# Shaping a minibinder against a TetR family regulator

A phenylalanine on one of the target's helices meets side chains from two binder helices at once. The target is a TetR family transcriptional regulator from Bacillales, and the binder is a 67-residue minibinder.

Target sequence: MPLTTFFNLPNEKRTIILEGSIAEFAEHGYEKASISSIIKRVGIPRGSFYQYFEDKLDLYKYVIEQIGFKKHEYTKNAYQISSNITFIDIVKNLFIGGVQFYRLHPDMAKIATNFILNSDQELKKMVLGDGHDKSFEFFHPLINECKEKGEIDKRLGNETIILLIESLNVSFVQYFIEKSGSDYFDDHLFSLTEEIILFLEKGLSIPNTGKGI

Starting binder: MSIVEELQEEFEELKKNGPTSIDRMIELLEIIEELIKEVDDDDDEFDDLYELYDPIREFLTGFFYAI

Structure prediction before any mutation:
Amino acid sequence: MPLTTFFNLPNEKRTIILEGSIAEFAEHGYEKASISSIIKRVGIPRGSFYQYFEDKLDLYKYVIEQIGFKKHEYTKNAYQISSNITFIDIVKNLFIGGVQFYRLHPDMAKIATNFILNSDQELKKMVLGDGHDKSFEFFHPLINECKEKGEIDKRLGNETIILLIESLNVSFVQYFIEKSGSDYFDDHLFSLTEEIILFLEKGLSIPNTGKGI
Amino acid sequence: MSIVEELQEEFEELKKNGPTSIDRMIELLEIIEELIKEVDDDDDEFDDLYELYDPIREFLTGFFYAI
């Protein structure tokens, strides 16, 4: 957690520190990033860095958190539950919002994907604590509401649904990042997303047997 | 009931409401950040505020990186 001195800085100064830290972590990753390079990019003395953060891990936690908040700006409208919005609509909007975030913020995307895919479990635990496990339980009320509305087959366990959606999102993000050129991917993004959503809809929905006419 | 206890109770209640509570949890972090500026570093309230801030931050970050 950043020290109180950091939170008392003007917004402009906090933004400069955050942007310089993102550039360093995007270029070198957590292990190879250095405080010396960060203070040089930002234009602050080393002593000032330690007035803001205890160490590199403390800064990295803050960077990971700020990237998460930026991603949330692209996905938050998916959670506006109403009688007109289905569970499948929510999942579709989460996937599209996530990809739009990764496309528009390439340095943040590189940090986030390296954190998810390449960090060892010790680093993930130091950054996330128990938060990742508890966030899965957080979706239970949403899924239960959608089951009561008849949108999801009640025979599917909530943990199974969450696992499937998370796994598909991780794979989809990897596929998107492996493709070059966001302009090339825009049409394929929508097509791929629609097909993934069709798969989930057929797998999650209560079977509707037509009479074959 | 102290402000820290009120914020702690709100966080526990918000966790029951699902993803629609995320924006309010973010507001709780902002409220705690402002309160931390007003309290001396050696005060018990300072430690209580930090002990509340970290679980909220970890919960939100874990959620943002799960989906």

The structures are computed, and every effect on binding is a prediction rather than a measurement. Each step edits the incumbent, the best binder so far, and only edits from improving steps carry forward.

## The aromatic patch and its surroundings

Binder Leu29 touches target Phe69, while binder Phe63 meets the target's aromatic patch of Tyr79, Phe138 and Phe139. Does L29I/F63I make a tighter or a looser binder?

Neither: predicted affinity stays about level. Ile29 keeps its partner, and Ile63 trades target Tyr79 for Ser135, suggesting that position 63 needs no ring.

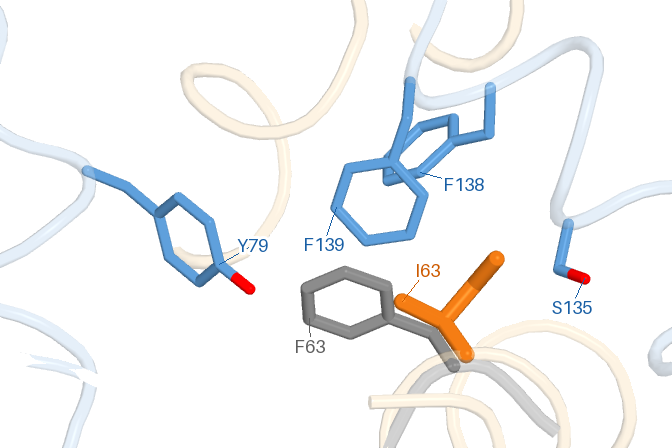
F63I, with the old side chain gray, the new one orange, and target Tyr79, Ser135, Phe138 and Phe139 blue. Only one of the repeated predictions is pictured each time, with dashes for its possible hydrogen bonds; the text goes by what most predictions agree on, which may be fewer bonds.

Binder Pro19 rests against the patch and target Leu142, and binder Phe59 against target Lys134, Ser135 and Phe138. What effect does P19S/F59H have?

A neutral one in the model. Ser19 keeps only Phe138, and His59 only Lys134. A new salt bridge from binder Arg57 to target Glu65 may offset the losses.

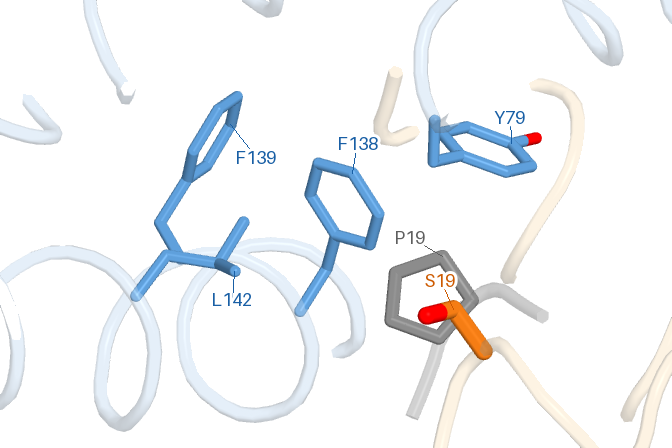
P19S beside target Tyr79, Phe138, Phe139 and Leu142.

Binder Tyr65 sits among target Ile64, Ala112, Phe115 and Ile116, hydrogen-bonding to the Ile64 backbone. Does the binder attach better after P19V/Y65F, which also replaces the proline on the patch?

No, it is predicted to attach about as before. Val19 gains a backbone hydrogen bond with target Phe138. Phe65 loses the tyrosine's bond but adds target Ile67 and Gly68, so the hydroxyl appears dispensable.

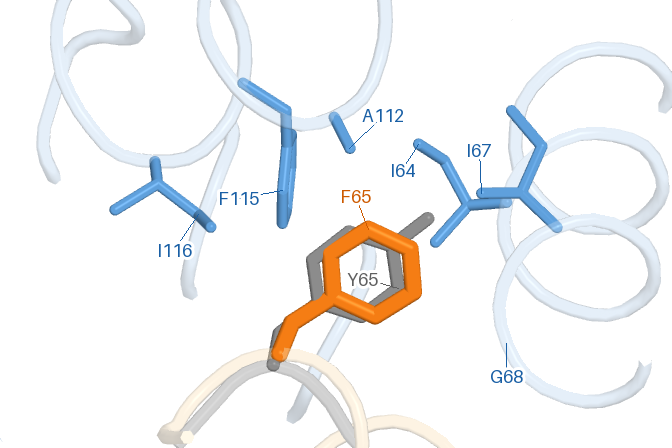
Y65F among target Ile64, Ala112, Phe115 and Ile116.

The binder's last residue, Ile67, touches target Leu94 and Phe139, and its backbone bonds to target Lys71 and Asn169. With Pro19 changing too, how does P19V/I67T affect complex formation?

It is predicted to change little. Val19 covers the proline's partners, and Thr67 loses Leu94 but keeps the backbone bonds, which may explain the tolerance.

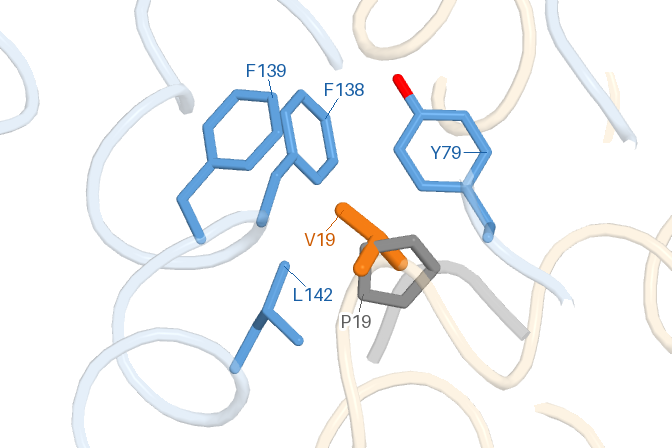
P19V beside target Tyr79, Phe138, Phe139 and Leu142.

## The edges of the site

Binder Tyr50 and Tyr53 lean on target Met1, and Tyr50 bonds to the backbone of target Pro2. Is Y50F/Y53N tighter or looser than the incumbent?

Neither, by prediction. Phe50 shifts to target Thr4 and Phe7, and Asn53 only grazes Phe7. Binder Asp54 and Arg57 now meet Met1, perhaps compensating.

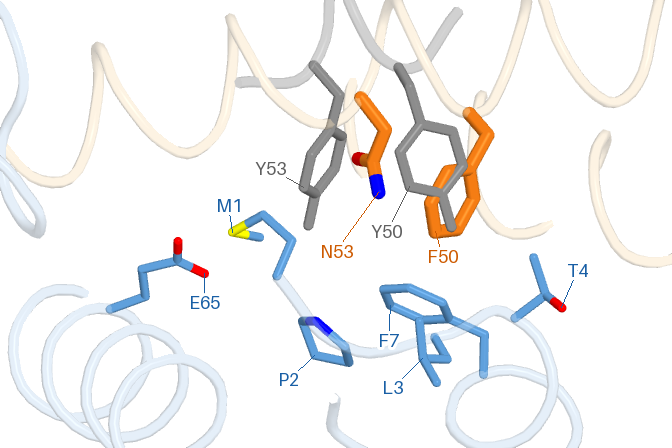
Y50F/Y53N near target Met1, Pro2, Thr4 and Phe7.

Binder Asn17 brushes target Pro141, and binder Met25 lies against target Phe138. What does N17M/M25F do to binding?

Computed binding is essentially unaltered. Both replacements keep the same partners, so the added ring seems to find nothing new.

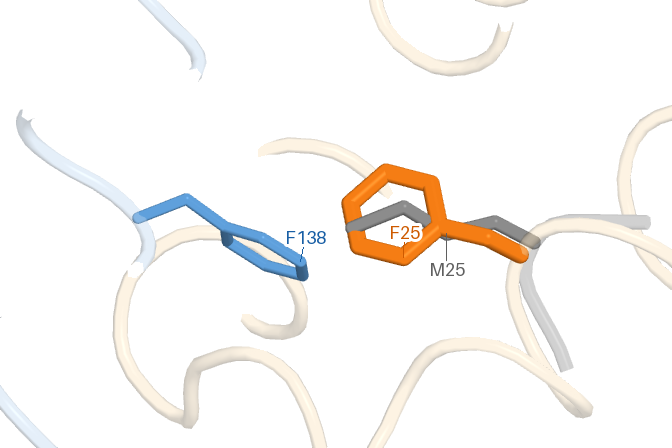
M25F beside target Phe138.

## Around the binder's C-terminal turns

Binder Phe63 occupies the patch, and Tyr65 the pocket beside target Phe115. Does F63Q/Y65W help the binder attach?

No, modelled attachment is much the same. Gln63 hydrogen-bonds to target Ser135 and the Gly131 backbone, possibly making up for lost aromatic contact. Trp65 keeps the pocket and extends to target Leu128, so a larger ring apparently fits.

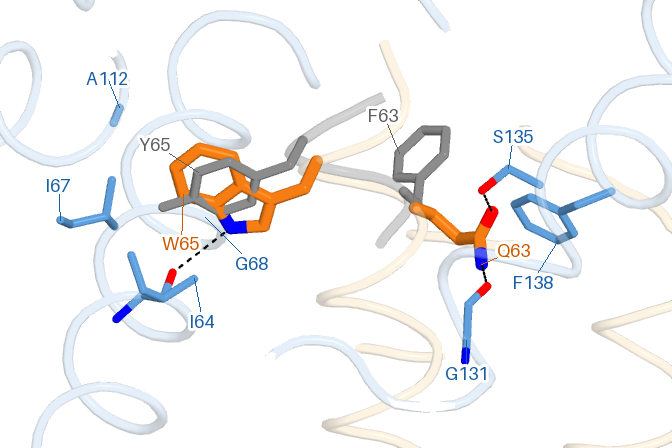
F63Q/Y65W with target Ile64, Ala112, Gly131, Ser135 and Phe138.

Binder Gly62 skims target Leu128, Gly131, His132 and Ser135, while binder Ile67 meets target Leu94 and Phe139. Will G62S/I67V favour complex formation?

The prediction leaves it about unaffected. Ser62 bonds to the Leu128 backbone and Val67 gives up Leu94, changes that may cancel.

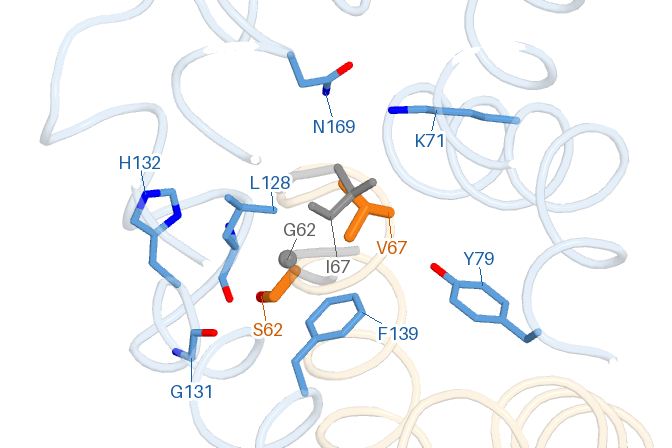
G62S/I67V with target Lys71, Leu128, Phe139 and Asn169.

Next to Phe63 on the patch, binder Phe64 covers target Gly68, Phe69 and His72, with a backbone bond to target Lys71. Is F63V/F64V tighter or looser?

Tighter, the model predicts, and it becomes the incumbent. Val63 touches target Ser135, Phe138 and Phe139. Val64 keeps Gly68 and the backbone bond, while binder Leu60 now reaches Phe69. Smaller side chains may let the helix settle better, though neither edit can be credited alone.

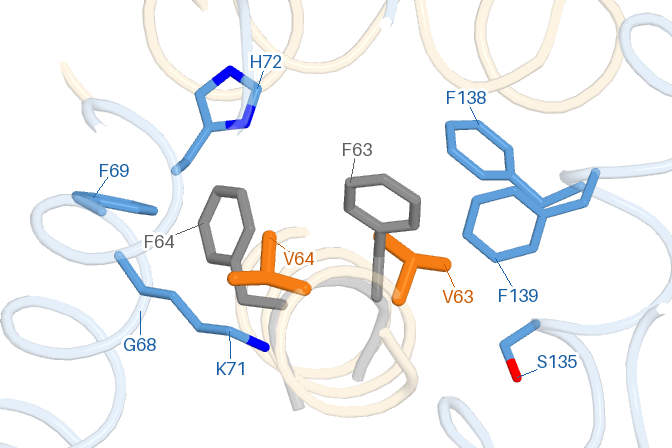
F63V/F64V with target Gly68, Phe69, Lys71, Phe138 and Phe139.

Binder Thr20 just reaches target Tyr79 and Ile81, and binder Val64 sits over target Gly68. What is the effect of T20D/V64A?

Neutral for predicted binding. Asp20 remains peripheral, and Ala64 retains Gly68 and the bond to target Lys71, suggesting that little side chain is needed there.

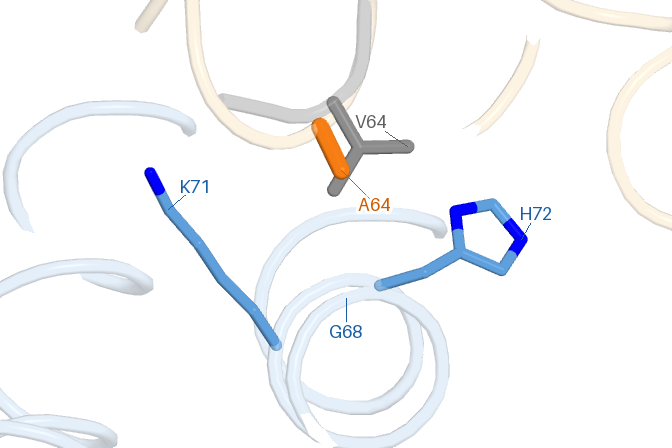
V64A beside target Gly68, Lys71 and His72.

Binder Phe59 now contacts target Lys134 and Phe138, and binder Ala66 grazes target Ser135 and Glu166. Does the binder attach better after F59N/A66S?

Yes, it is predicted to, and both edits carry forward. Asn59 keeps only Lys134, and Ser66 makes only glancing contact. Serine may suit its polar neighbours, but the contacts do not explain the gain.

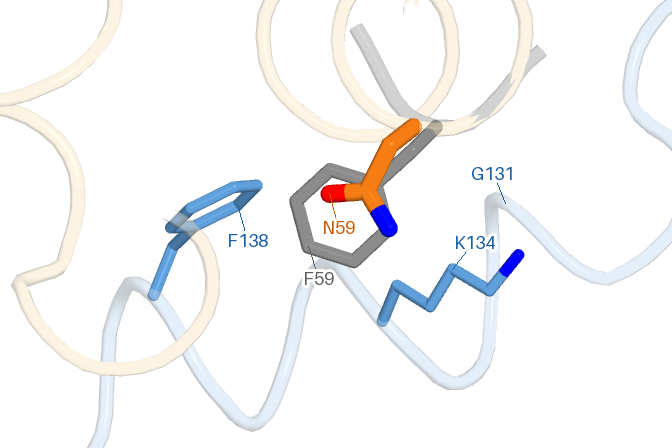
F59N beside target Gly131, Lys134 and Phe138.

Binder Lys37 touches target Phe7 and bonds to its backbone, while binder Tyr65 fills its pocket. What happens to complex formation with K37R/Y65V?

It is predicted to be strongly disfavoured. Arg37 reproduces the lysine's contacts, but Val65 loses target Gly68, Ala112 and the hydroxyl's bonds. Since phenylalanine and tryptophan are tolerated, an underfilled pocket is the likeliest cause, although the edit is not isolated.

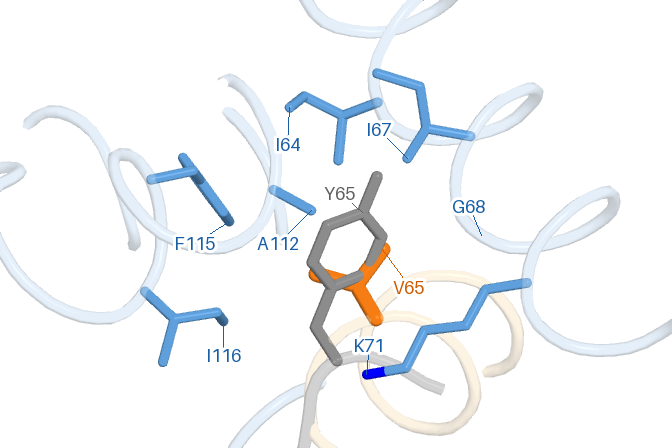
Y65V among target Ile64, Gly68, Ala112, Phe115 and Ile116.

Binder Tyr53 touches target Met1 and hydrogen-bonds to target Glu65, while binder Ser66 skims target Ser135, Phe139 and Glu166. Is Y53W/S66K tighter or looser than the incumbent?

Looser, by prediction. Trp53 meets target Met1 and Pro2 but loses Glu65, and Lys66 forms a salt bridge with Glu166. The lost bond, or a charge pressed against target Phe136 and Phe139, may outweigh that bridge.

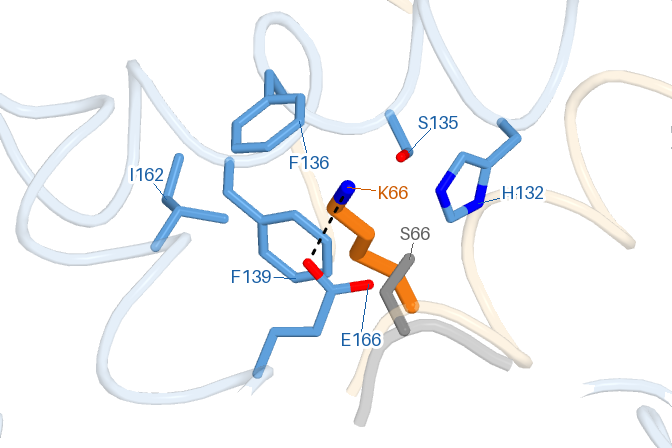
S66K with target Ser135, Phe136, Phe139 and Glu166.

## The faces around target Lys134 and Phe69

Binder Lys15 hardly reaches target Phe138, and binder Asn59 lies against target Lys134. How does K15Y/N59Y affect binding?

Very unfavourably: predicted binding drops sharply. Tyr15 stays marginal, Tyr59 adds Phe138, and binder Tyr53 loses its bond to target Glu65. The rings may crowd each other, but the contacts do not account for so large a loss.

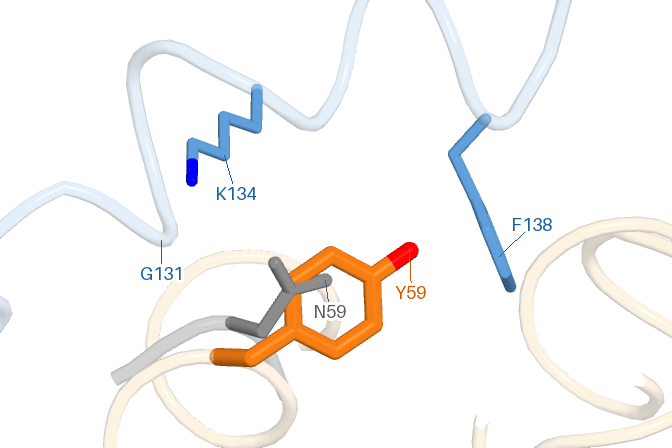
N59Y beside target Gly131, Lys134 and Phe138.

Binder Pro19 sits on the aromatic patch, and binder Val64 on target Gly68 and Lys71. Does P19L/V64W improve attachment?

No, the binder is expected to attach far less well. Leu19 loses target Phe139, while Trp64 spreads over target Phe69 and His72 like the original phenylalanine. Bulk at 64 may hinder seating of the helix, though Leu19 could share the blame.

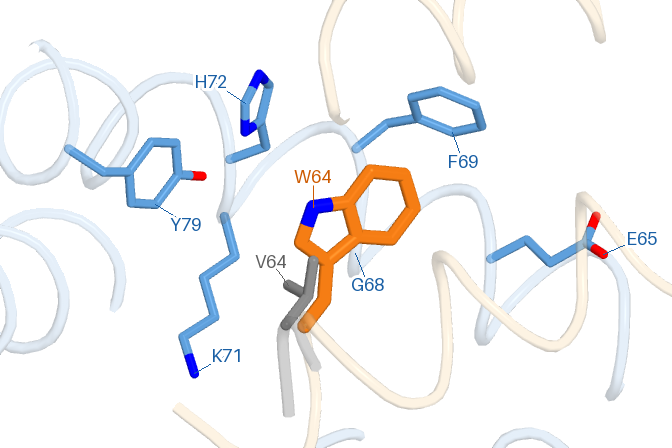
V64W with target Gly68, Phe69, Lys71 and His72.

Binder Leu29 still meets target Phe69, and binder Asn59 only target Lys134. What does L29I/N59L mean for complex formation?

It is predicted to be favoured, and both edits are kept. Ile29 holds Phe69, while Leu59 and binder Ile22 gain target Phe138. Leucine may supply hydrophobic contact without a ring's bulk. L29I also appears in an earlier neutral pair, which hints that Leu59 matters more without proving it.

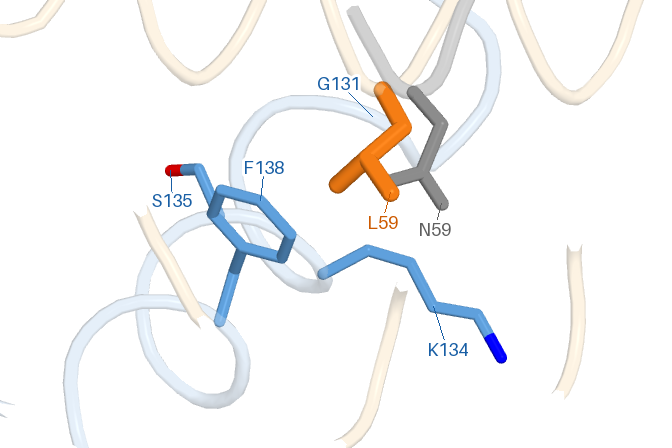
N59L beside target Gly131, Lys134, Ser135 and Phe138.

## The whole interface

The best design carries L29I/F59L/F63V/F64V/A66S and is predicted to bind far better than the start, with a confidently modelled interface.

Final binder: MSIVEELQEEFEELKKNGPTSIDRMIELIEIIEELIKEVDDDDDEFDDLYELYDPIRELLTGVVYSI

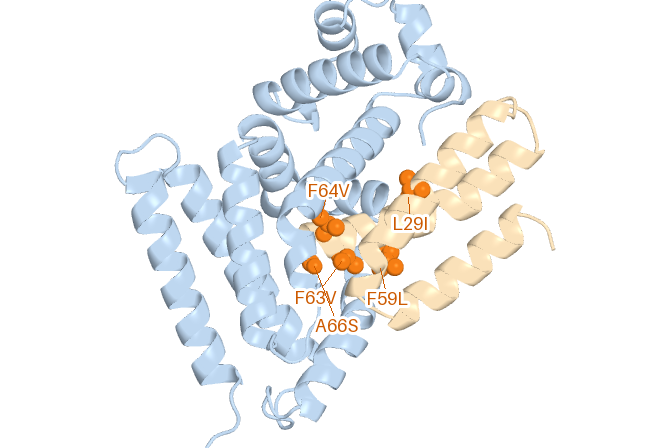
The final complex, with the target pale blue, the binder pale orange and the changed side chains as orange spheres.

The predictions favour an aromatic side chain at binder position 65, filling the pocket of target Ile64, Ala112, Phe115 and Ile116. Around it they favour compact residues: valine at 63 against target Phe138 and Phe139, valine or alanine at 64 over target Gly68, and serine at 66 beside target Glu166. The backbone at binder positions 64 and 67 bonds to target Lys71.

Binder Pro19, Ile22 and Leu59 supply nonpolar cover for target Phe138, and binder Ile26, Ile29 and Leu60 do the same for target Phe69. The predictions argue against valine at 65, tryptophan at 64, lysine at 66 and tyrosine at 59, with the caution that each comes paired with another edit.